The target is a DinB-like domain-containing protein from Paenibacillus.

Target sequence: MRETFVFETLGKHRSRLLKLVEECSINKRSIVPEHFNNNLHWQIGHVLVMTEQLIFGLINQNSALPVHYSKFFRSGTRPTDWEEDAPDWDLLVIQLKEQPDRIQERFQNKLEMPVKENFLKAECTEEVIISSVLHEVNHIGNISTMLKLLHV

Starting minibinder: MELTAAERYEAAKRRFVELVREAVERGLAKKASRFTDEEIEEFFDQAAMLYDPDIPDELEALIDDVRDFLLE

Folding the sequences together gives this model.
């Protein structure tokens, strides 16, 4: 796969996520819509944390995110179980904007580098990034659906 | 008092790690013996990227796939 396509695809979908987030009014961020078990605040935090853990974690690189984010946003968590204030929405948005550039800066010209054994069976950095983008696209679908439910 | 979906997920992951450790101790899971409990939890969380663990049948499928992955 062309390296430029990999990073452009990551950036394009992140930009789409951020455009949807721009549409989200403050009062809708914490609402758990009918048929969901989480909210928009959780969704954006989940994309941020899982992208970071997957891409930087499988390549044994240090995360730039606070360690405590995982307890709010990792798989299996939900906002109704949060025991303290979750990381701030505006900070999450800044971190989401910065993350694609951090990924490209760290891994450009290194997409063939091997990764740790993982359930997704990714064998190199390129495959990890693509797996992460596929996961993000699924959550963009969730975010888009939540926004539709909250606007109707 | 019923468990929430998050409580079910965390309980399933915790029980899964226990079962993997028991199998390793009995010599029945050679691949899994190479991994820490934390790494096994990471595999479980990675599988949850492919499934919706809030749906019971999908949580069951997730568990089955991680087990098969570790028994290869």
């Amino acid at each position: 796969m062309r390296e430029t396509f990999v990073f452009e695809t990551l950036g394009k979908h992140r930009s789409r996520l951020l455009k949807l987030v721009e549409e989200c009014s403050i009062n809708k961020r914490s609402i758990v819509p009918e048929h969901f078990n989480n909210n928009l605040h959780w969704q954006i935090g989940h994309v941020l944390v899982m992208t970071e853990q997957l891409i930087f974690g499988l390549i044994n690189q240090n995360s730039a995110l606070p360690v405590h984010y995982s307890k709010f946003f990792r798989s299996g968590t939900r906002p109704t179980d949060w025991e303290e204030d979750a990381p701030d929405w505006d900070l999450l948005v800044i971190q989401l904007k910065e993350q694609p550039d951090r990924i490209q800066e760290r891994f450009q010209n290194k997409l063939e580098m091997p990764v740790k054994e993982n359930f997704l069976k990714a064998e190199c950095t390129e495959e990890v990034i693509i797996s992460s983008v596929l996961h993000e696209v699924n959550h963009i679908g969730n975010i888009s659906t939540m926004l539709k439910l909250l606007h109707v | 008092m019923e468990l929430t979906a998050a409580e079910r997920y965390e309980a399933a992951k915790r029980r899964f790690v226990e079962l993997v450790r028991e199998a390793v101790e009995r010599g029945l899971a050679k691949k899994a013996s190479r991994f820490t409990d934390e790494e096994i939890e990471e595999f479980f969380d990675q599988a949850a990227m492919l499934y919706d663990p809030d749906i019971p049948d999908e949580l069951e499928a997730l568990i089955d796939d991680v087990r098969d992955f570790l028994l290869e």

All structures and outcomes here come from computation, not from measurements of binding.

## Candidate 1

The first mutations are A29S/F35H/R67Y. Binder Phe35 rests against target Glu117, while binder Ala29 and Arg67 make no lasting contact. Predicted affinity increases, and this design becomes the baseline. His35 hydrogen-bonds to Glu117, plausibly suiting a carboxylate better than a nonpolar ring does, although the other mutations may contribute.

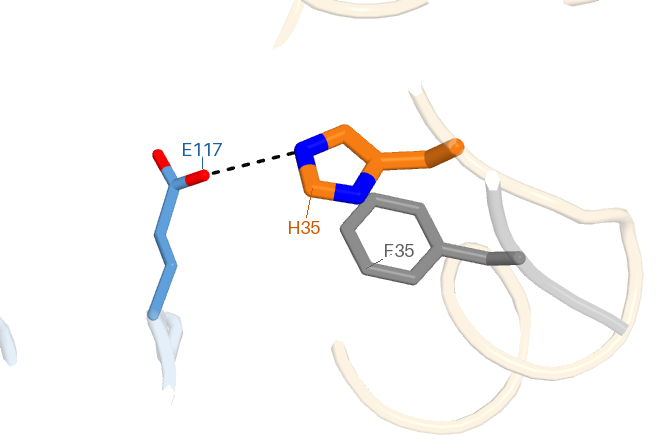
F35H beside target Glu117, with the old side chain gray, the new one orange and the target blue. Only one of the repeated predictions is pictured each time, with dashes for its possible hydrogen bonds; the description keeps to bonds found in a majority of the models.

## Candidate 2

In A5L/K31R/E42Y, binder Ala5 starts out touching target Arg78 and Asp81, while binder Lys31 and Glu42 form salt bridges with target Glu117 and Lys116, respectively. The result is a predicted loss, so the baseline stands. Arg31 keeps its bridge, but Tyr42 turns to target Gln53 and Leu58, and Leu5 loses a backbone hydrogen bond to Asp81. The lost polar contacts may be responsible.

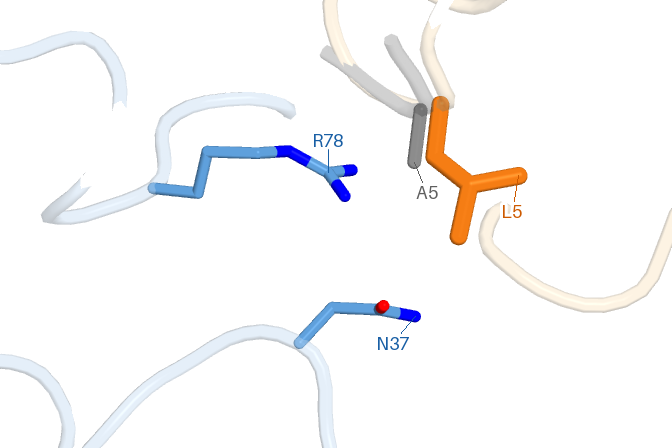
A5L with target Asn37 and Arg78, the old binder overlaid on the new pose.

## Candidate 3

A6M/F69L/E72T alters binder Ala6, whose backbone bonds to target Gly76; Phe69, which lies against target Asn118, Phe119 and Lys121; and Glu72, which pairs with that lysine. Predicted affinity decreases sharply. Met6 adds packing, but Leu69 reaches only Phe119 and Thr72 loses the salt bridge, probably outweighing the addition.

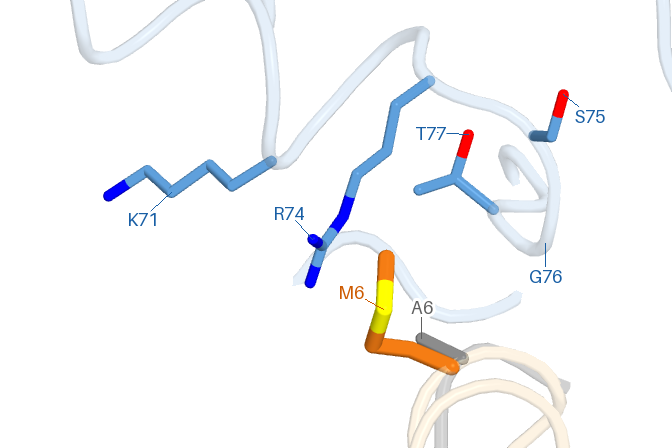
A6M near target Arg74, Gly76 and Thr77.

## Candidate 4

A5P/E10K/I55F changes binder Ala5, beside target Arg78; Glu10, paired with target Arg74; and Ile55, which has no steady partner. The set is predicted to be damaging. Pro5 only grazes target Asn37, and Lys10 holds no contact. Proline cannot donate a backbone hydrogen bond, and lysine may be repelled by Arg74.

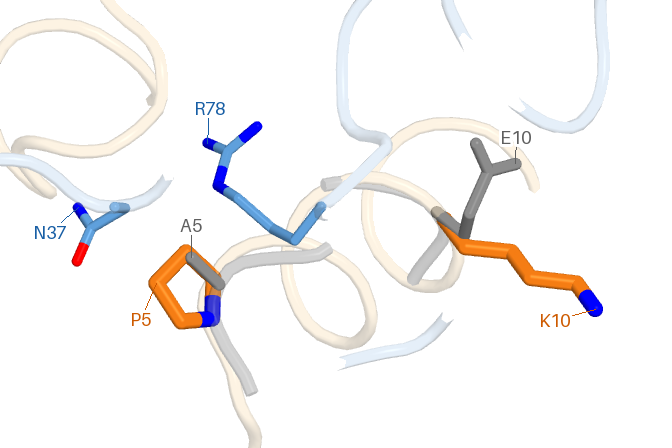
A5P/E10K with target Asn37 and Arg78, the old binder overlaid on the new pose.

## Candidate 5

E10Q/D65N/F69Y replaces binder Glu10, the partner of target Arg74, along with Asp65 and Phe69, which respectively brush and press against target Phe119. A predicted loss follows. Tyr69 adds hydrogen bonds to target Glu117 and Asn118, apparently too little to offset the missing Arg74 bridge and reduced contact at binder Asp54.

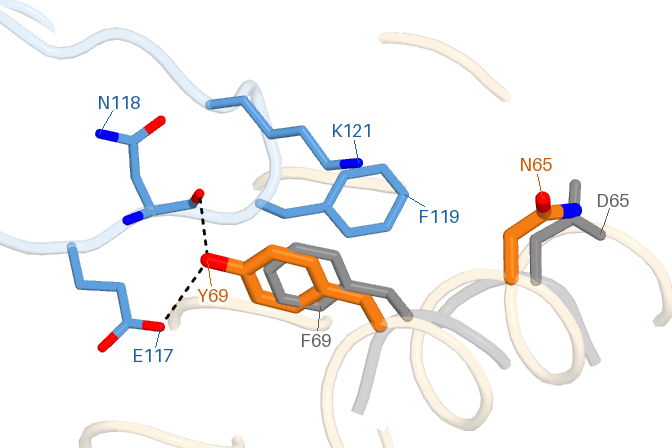
F69Y/D65N beside target Glu117, Asn118, Phe119 and Lys121.

## Candidate 6

H35F/D52G/F69W affects binder His35, bonded to target Glu117; Asp52, lightly touching target Trp42, His139 and their neighbors; and Phe69, against target Phe119. The predicted loss is large. Phe35 and Trp69 both meet Glu117, but the hydrogen bond is gone and binder Phe43 leaves Phe119. The larger ring at 69 may disturb nearby packing.

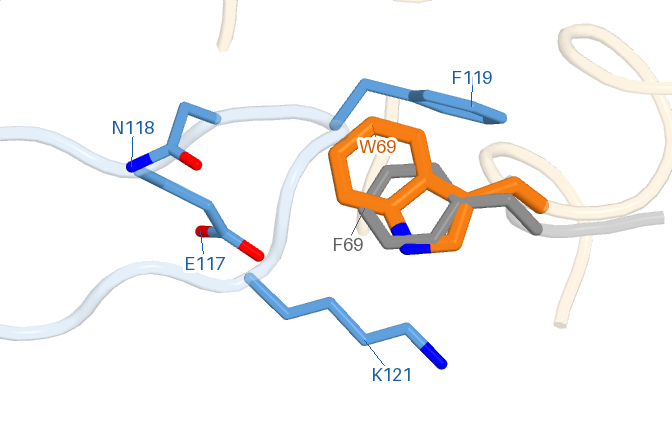
F69W beside target Glu117, Asn118, Phe119 and Lys121.

## Candidate 7

Before A6I/Y9H/F69N, binder Ala6 bonds to target Gly76, Tyr9 covers target Ser75 and Gly76, and Phe69 lies on the target's Phe119 loop. The combination is predicted to be severely damaging. No reliable binding arrangement emerges, so contacts cannot explain the result.

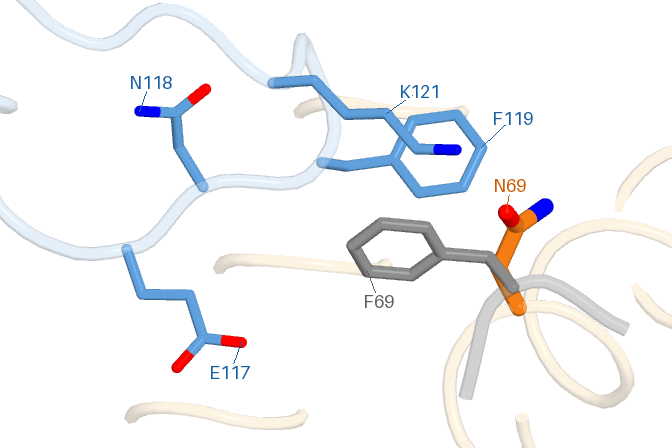
F69N with target Asn118, Phe119 and Lys121.

## Candidate 8

A5M/E10F/Y51W replaces binder residues that contact target Arg78, Arg74 and Phe119, respectively. Predicted affinity is essentially unchanged, and the baseline stays. Met5 leans on Arg78 and Phe10 on Arg74, while Trp51 loses contact. An aromatic ring against arginine may partly substitute for the salt bridge.

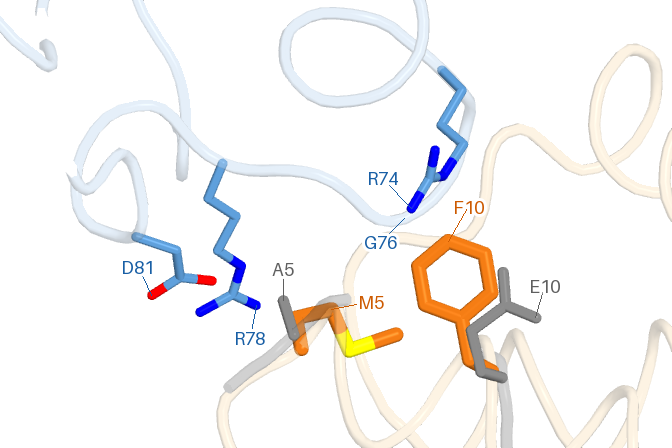
A5M/E10F near target Arg74, Arg78 and Asp81.

## Candidate 9

Of the binder residues in A6S/A61E/L62V, only Ala6 contacts the target, through its backbone bond to Gly76. These mutations bring a predicted gain, and all join the baseline. Ser6 keeps that bond and adds one to target Arg74. A small hydroxyl side chain seems to suit this polar loop, though binder Glu61 and Val62 could act indirectly.

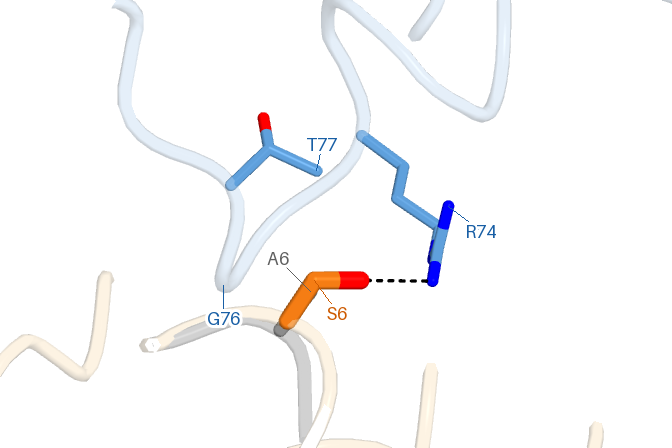
A6S near target Arg74, Gly76 and Thr77.

## Candidate 10

K31I/A47K/V66Q changes binder Lys31, paired with target Glu117, and binder Ala47 and Val66, both against target Phe119. Predicted affinity decreases greatly. The complex cannot be modelled with confidence, but removing a charge pair and crowding an aromatic ring with polar groups are plausible causes.

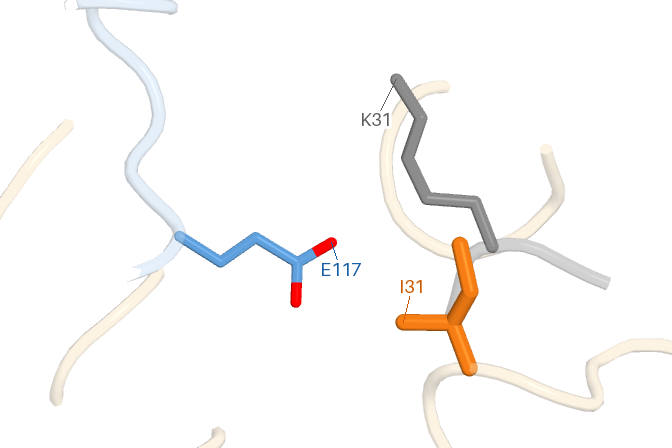
K31I with target Glu117.

## Candidate 11

E42Q/M49R/E72Q involves binder Glu42, bridged to target Lys116; Met49, nestled among target Met50, Leu54 and His135; and Glu72, now just brushing target Lys121. A large predicted loss results. Arg49 keeps those neighbors and bonds to the Met50 backbone, but charge is probably costly in this mostly nonpolar site. The Lys116 bridge also disappears.

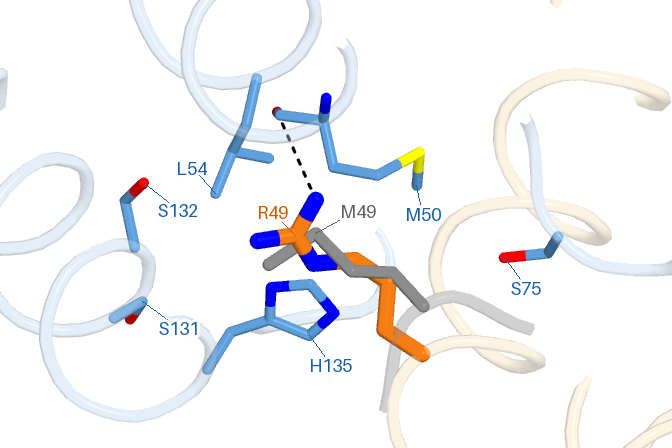
M49R among target Met50, Leu54 and His135.

## Candidate 12

S6N/Y9P/R34L replaces binder Ser6 and Tyr9, which together contact target Arg74 through Gly76, and binder Arg34, paired with target Glu117. Predicted affinity decreases. The binder shifts, with Asn6 and Leu34 out of contact and Pro9 retaining only Gly76. Proline may distort the first helix.

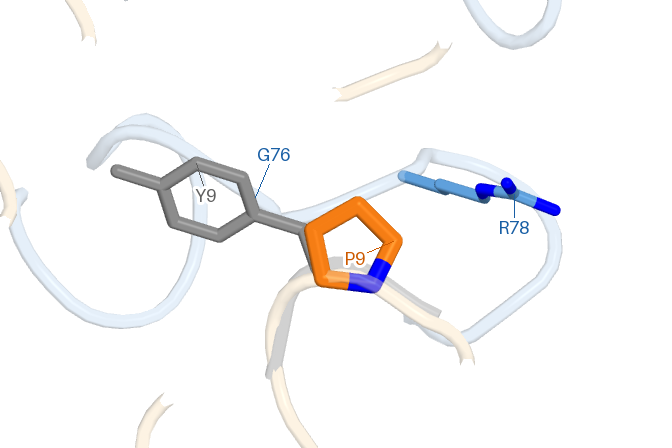
Y9P with target Gly76 and Arg78, the old binder overlaid on the new pose.

## Candidate 13

E10T/V66W/F69D alters binder Glu10, bridged to target Arg74, and binder Val66 and Phe69, both touching target Phe119. The outcome is a steep predicted loss. No dependable model of the complex is available, though extra bulk and a carboxylate could both spoil packing around Phe119.

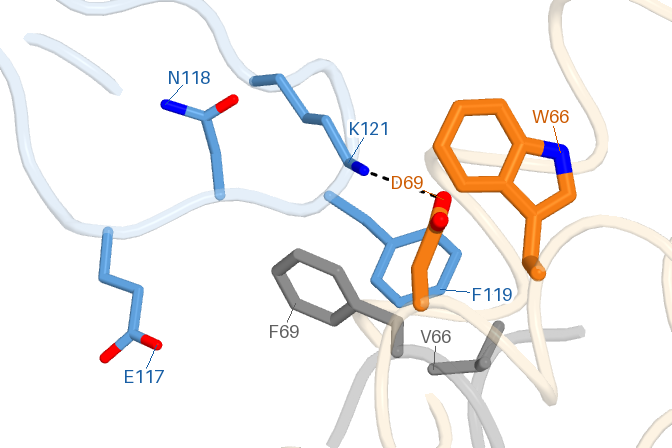
F69D/V66W with target Asn118, Phe119 and Lys121.

## Candidate 14

In T4R/F43L/F69Y, binder Thr4 initially touches target Asp81, while both phenylalanines lie along the target's Phe119 loop. The trio is predicted to be strongly damaging. Arg4 gains a salt bridge to target Glu83 and Tyr69 gains hydrogen bonds, yet binder residues 31, 35 and 43 stop packing against target Glu117. New polar bonds seem unable to replace that close fit.

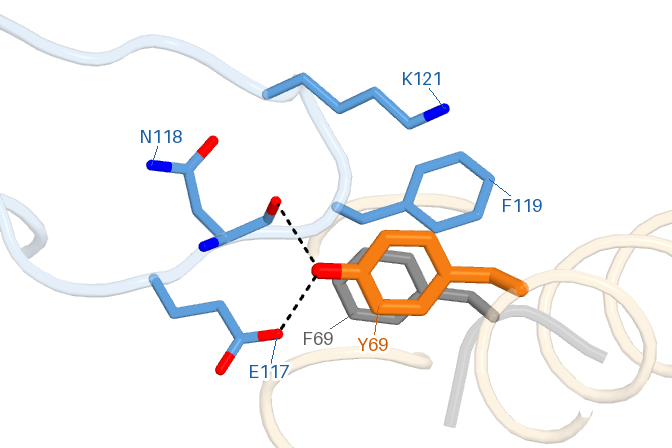
F69Y beside target Glu117, Asn118, Phe119 and Lys121.

## Candidate 15

T36S/D52G/F69W changes binder Thr36, which has no stable contact; Asp52, which skims target Trp42, His139 and Asn142; and Phe69, on the target's Phe119 loop. There is a predicted loss. As in candidate 6, Trp69 lies on that loop while binder Phe43 leaves Phe119. This casts suspicion on the shared D52G/F69W pair without separating its members.

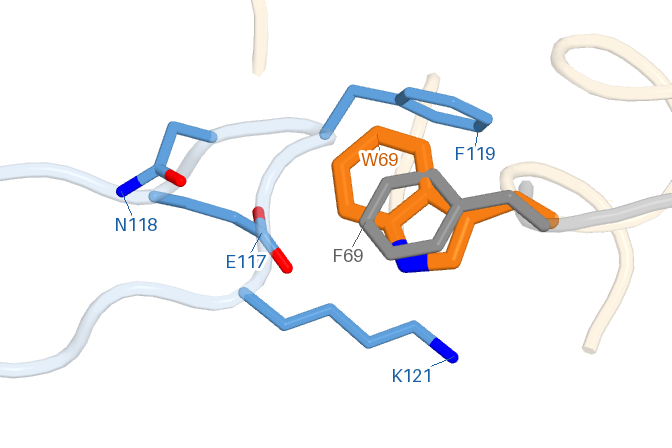
F69W near target Glu117, Asn118 and Phe119.

## Candidate 16

Y9L/L50F/E72R replaces binder Tyr9, over target Ser75 and Gly76, and binder Leu50 and Glu72, which graze target Phe119 and Lys121, respectively. Predicted affinity decreases substantially. Phe50 reaches target Leu120 and His135, but Leu9 loses Gly76 and binder Ala5 disengages. A loosened first helix may be the cause, perhaps with repulsion between Arg72 and Lys121.

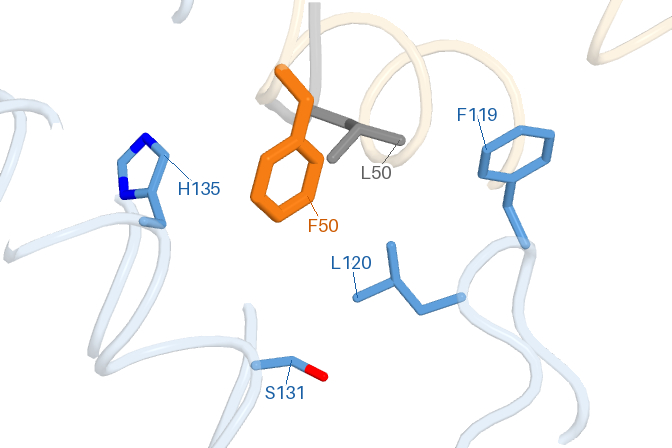
L50F among target Phe119, Leu120 and His135.

## Candidate 17

A5W/E38A/D65A affects binder Ala5, against target Arg78 and Asp81; Glu38, without a steady partner; and Asp65, at the edge of target Phe119. The set is predicted to be advantageous and enters the baseline. Trp5 spans target Gly76 and Arg78, Ala65 settles against Phe119, and binder Ser6 trades its bond to target Arg74 for bonds to Asp81. Broader packing at 5 and less charge beside Phe119 may both help.

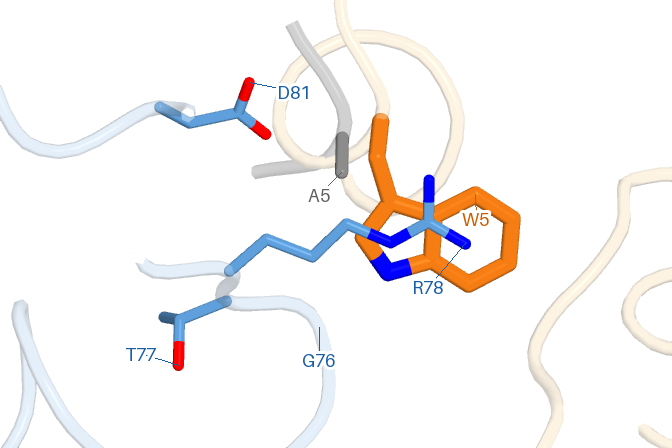
A5W near target Gly76, Arg78 and Asp81.

## What the predictions favor

Candidate 17 is the best design, with a large predicted gain over the start. It carries A5W/A6S/A29S/F35H/E38A/A61E/L62V/D65A/R67Y.

Final sequence: MELTWSERYEAAKRRFVELVREAVERGLSKKASRHTDAEIEEFFDQAAMLYDPDIPDELEEVIDAVYDFLLE

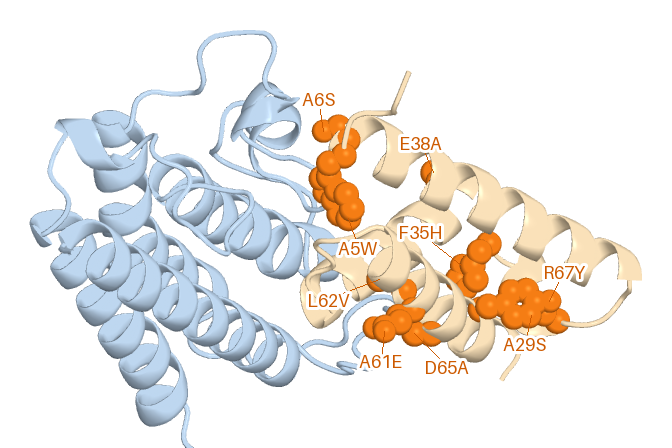
The final complex, with the target pale blue, the binder pale orange and side chains changed from the start as orange spheres.

Because mutations come in groups, preferences at single positions remain inferences. The predictions favor a largely nonpolar cradle for target Phe119, built from binder Ala47, Leu50, Tyr51, Ala65, Val66 and Phe69. Alongside it, binder Phe43 and Gln46 hold the same loop, and Met49 occupies the patch formed by target Met50, Leu54, Leu120 and His135.

Around this core, they favor complementary polar groups: binder Lys31 and His35 for target Glu117, and binder Glu42, Asp54 and Glu72 for target Lys116, Arg78 and Lys121, respectively. The target's stretch from Arg74 to Asp81 suits aromatic residues at binder positions 5 and 9, a small polar one at 6, and glutamate or possibly phenylalanine at 10.

The changes to avoid are proline in the first helix, added charge in the nonpolar core, and replacement of binder Phe69, since every candidate altering it shows a predicted loss.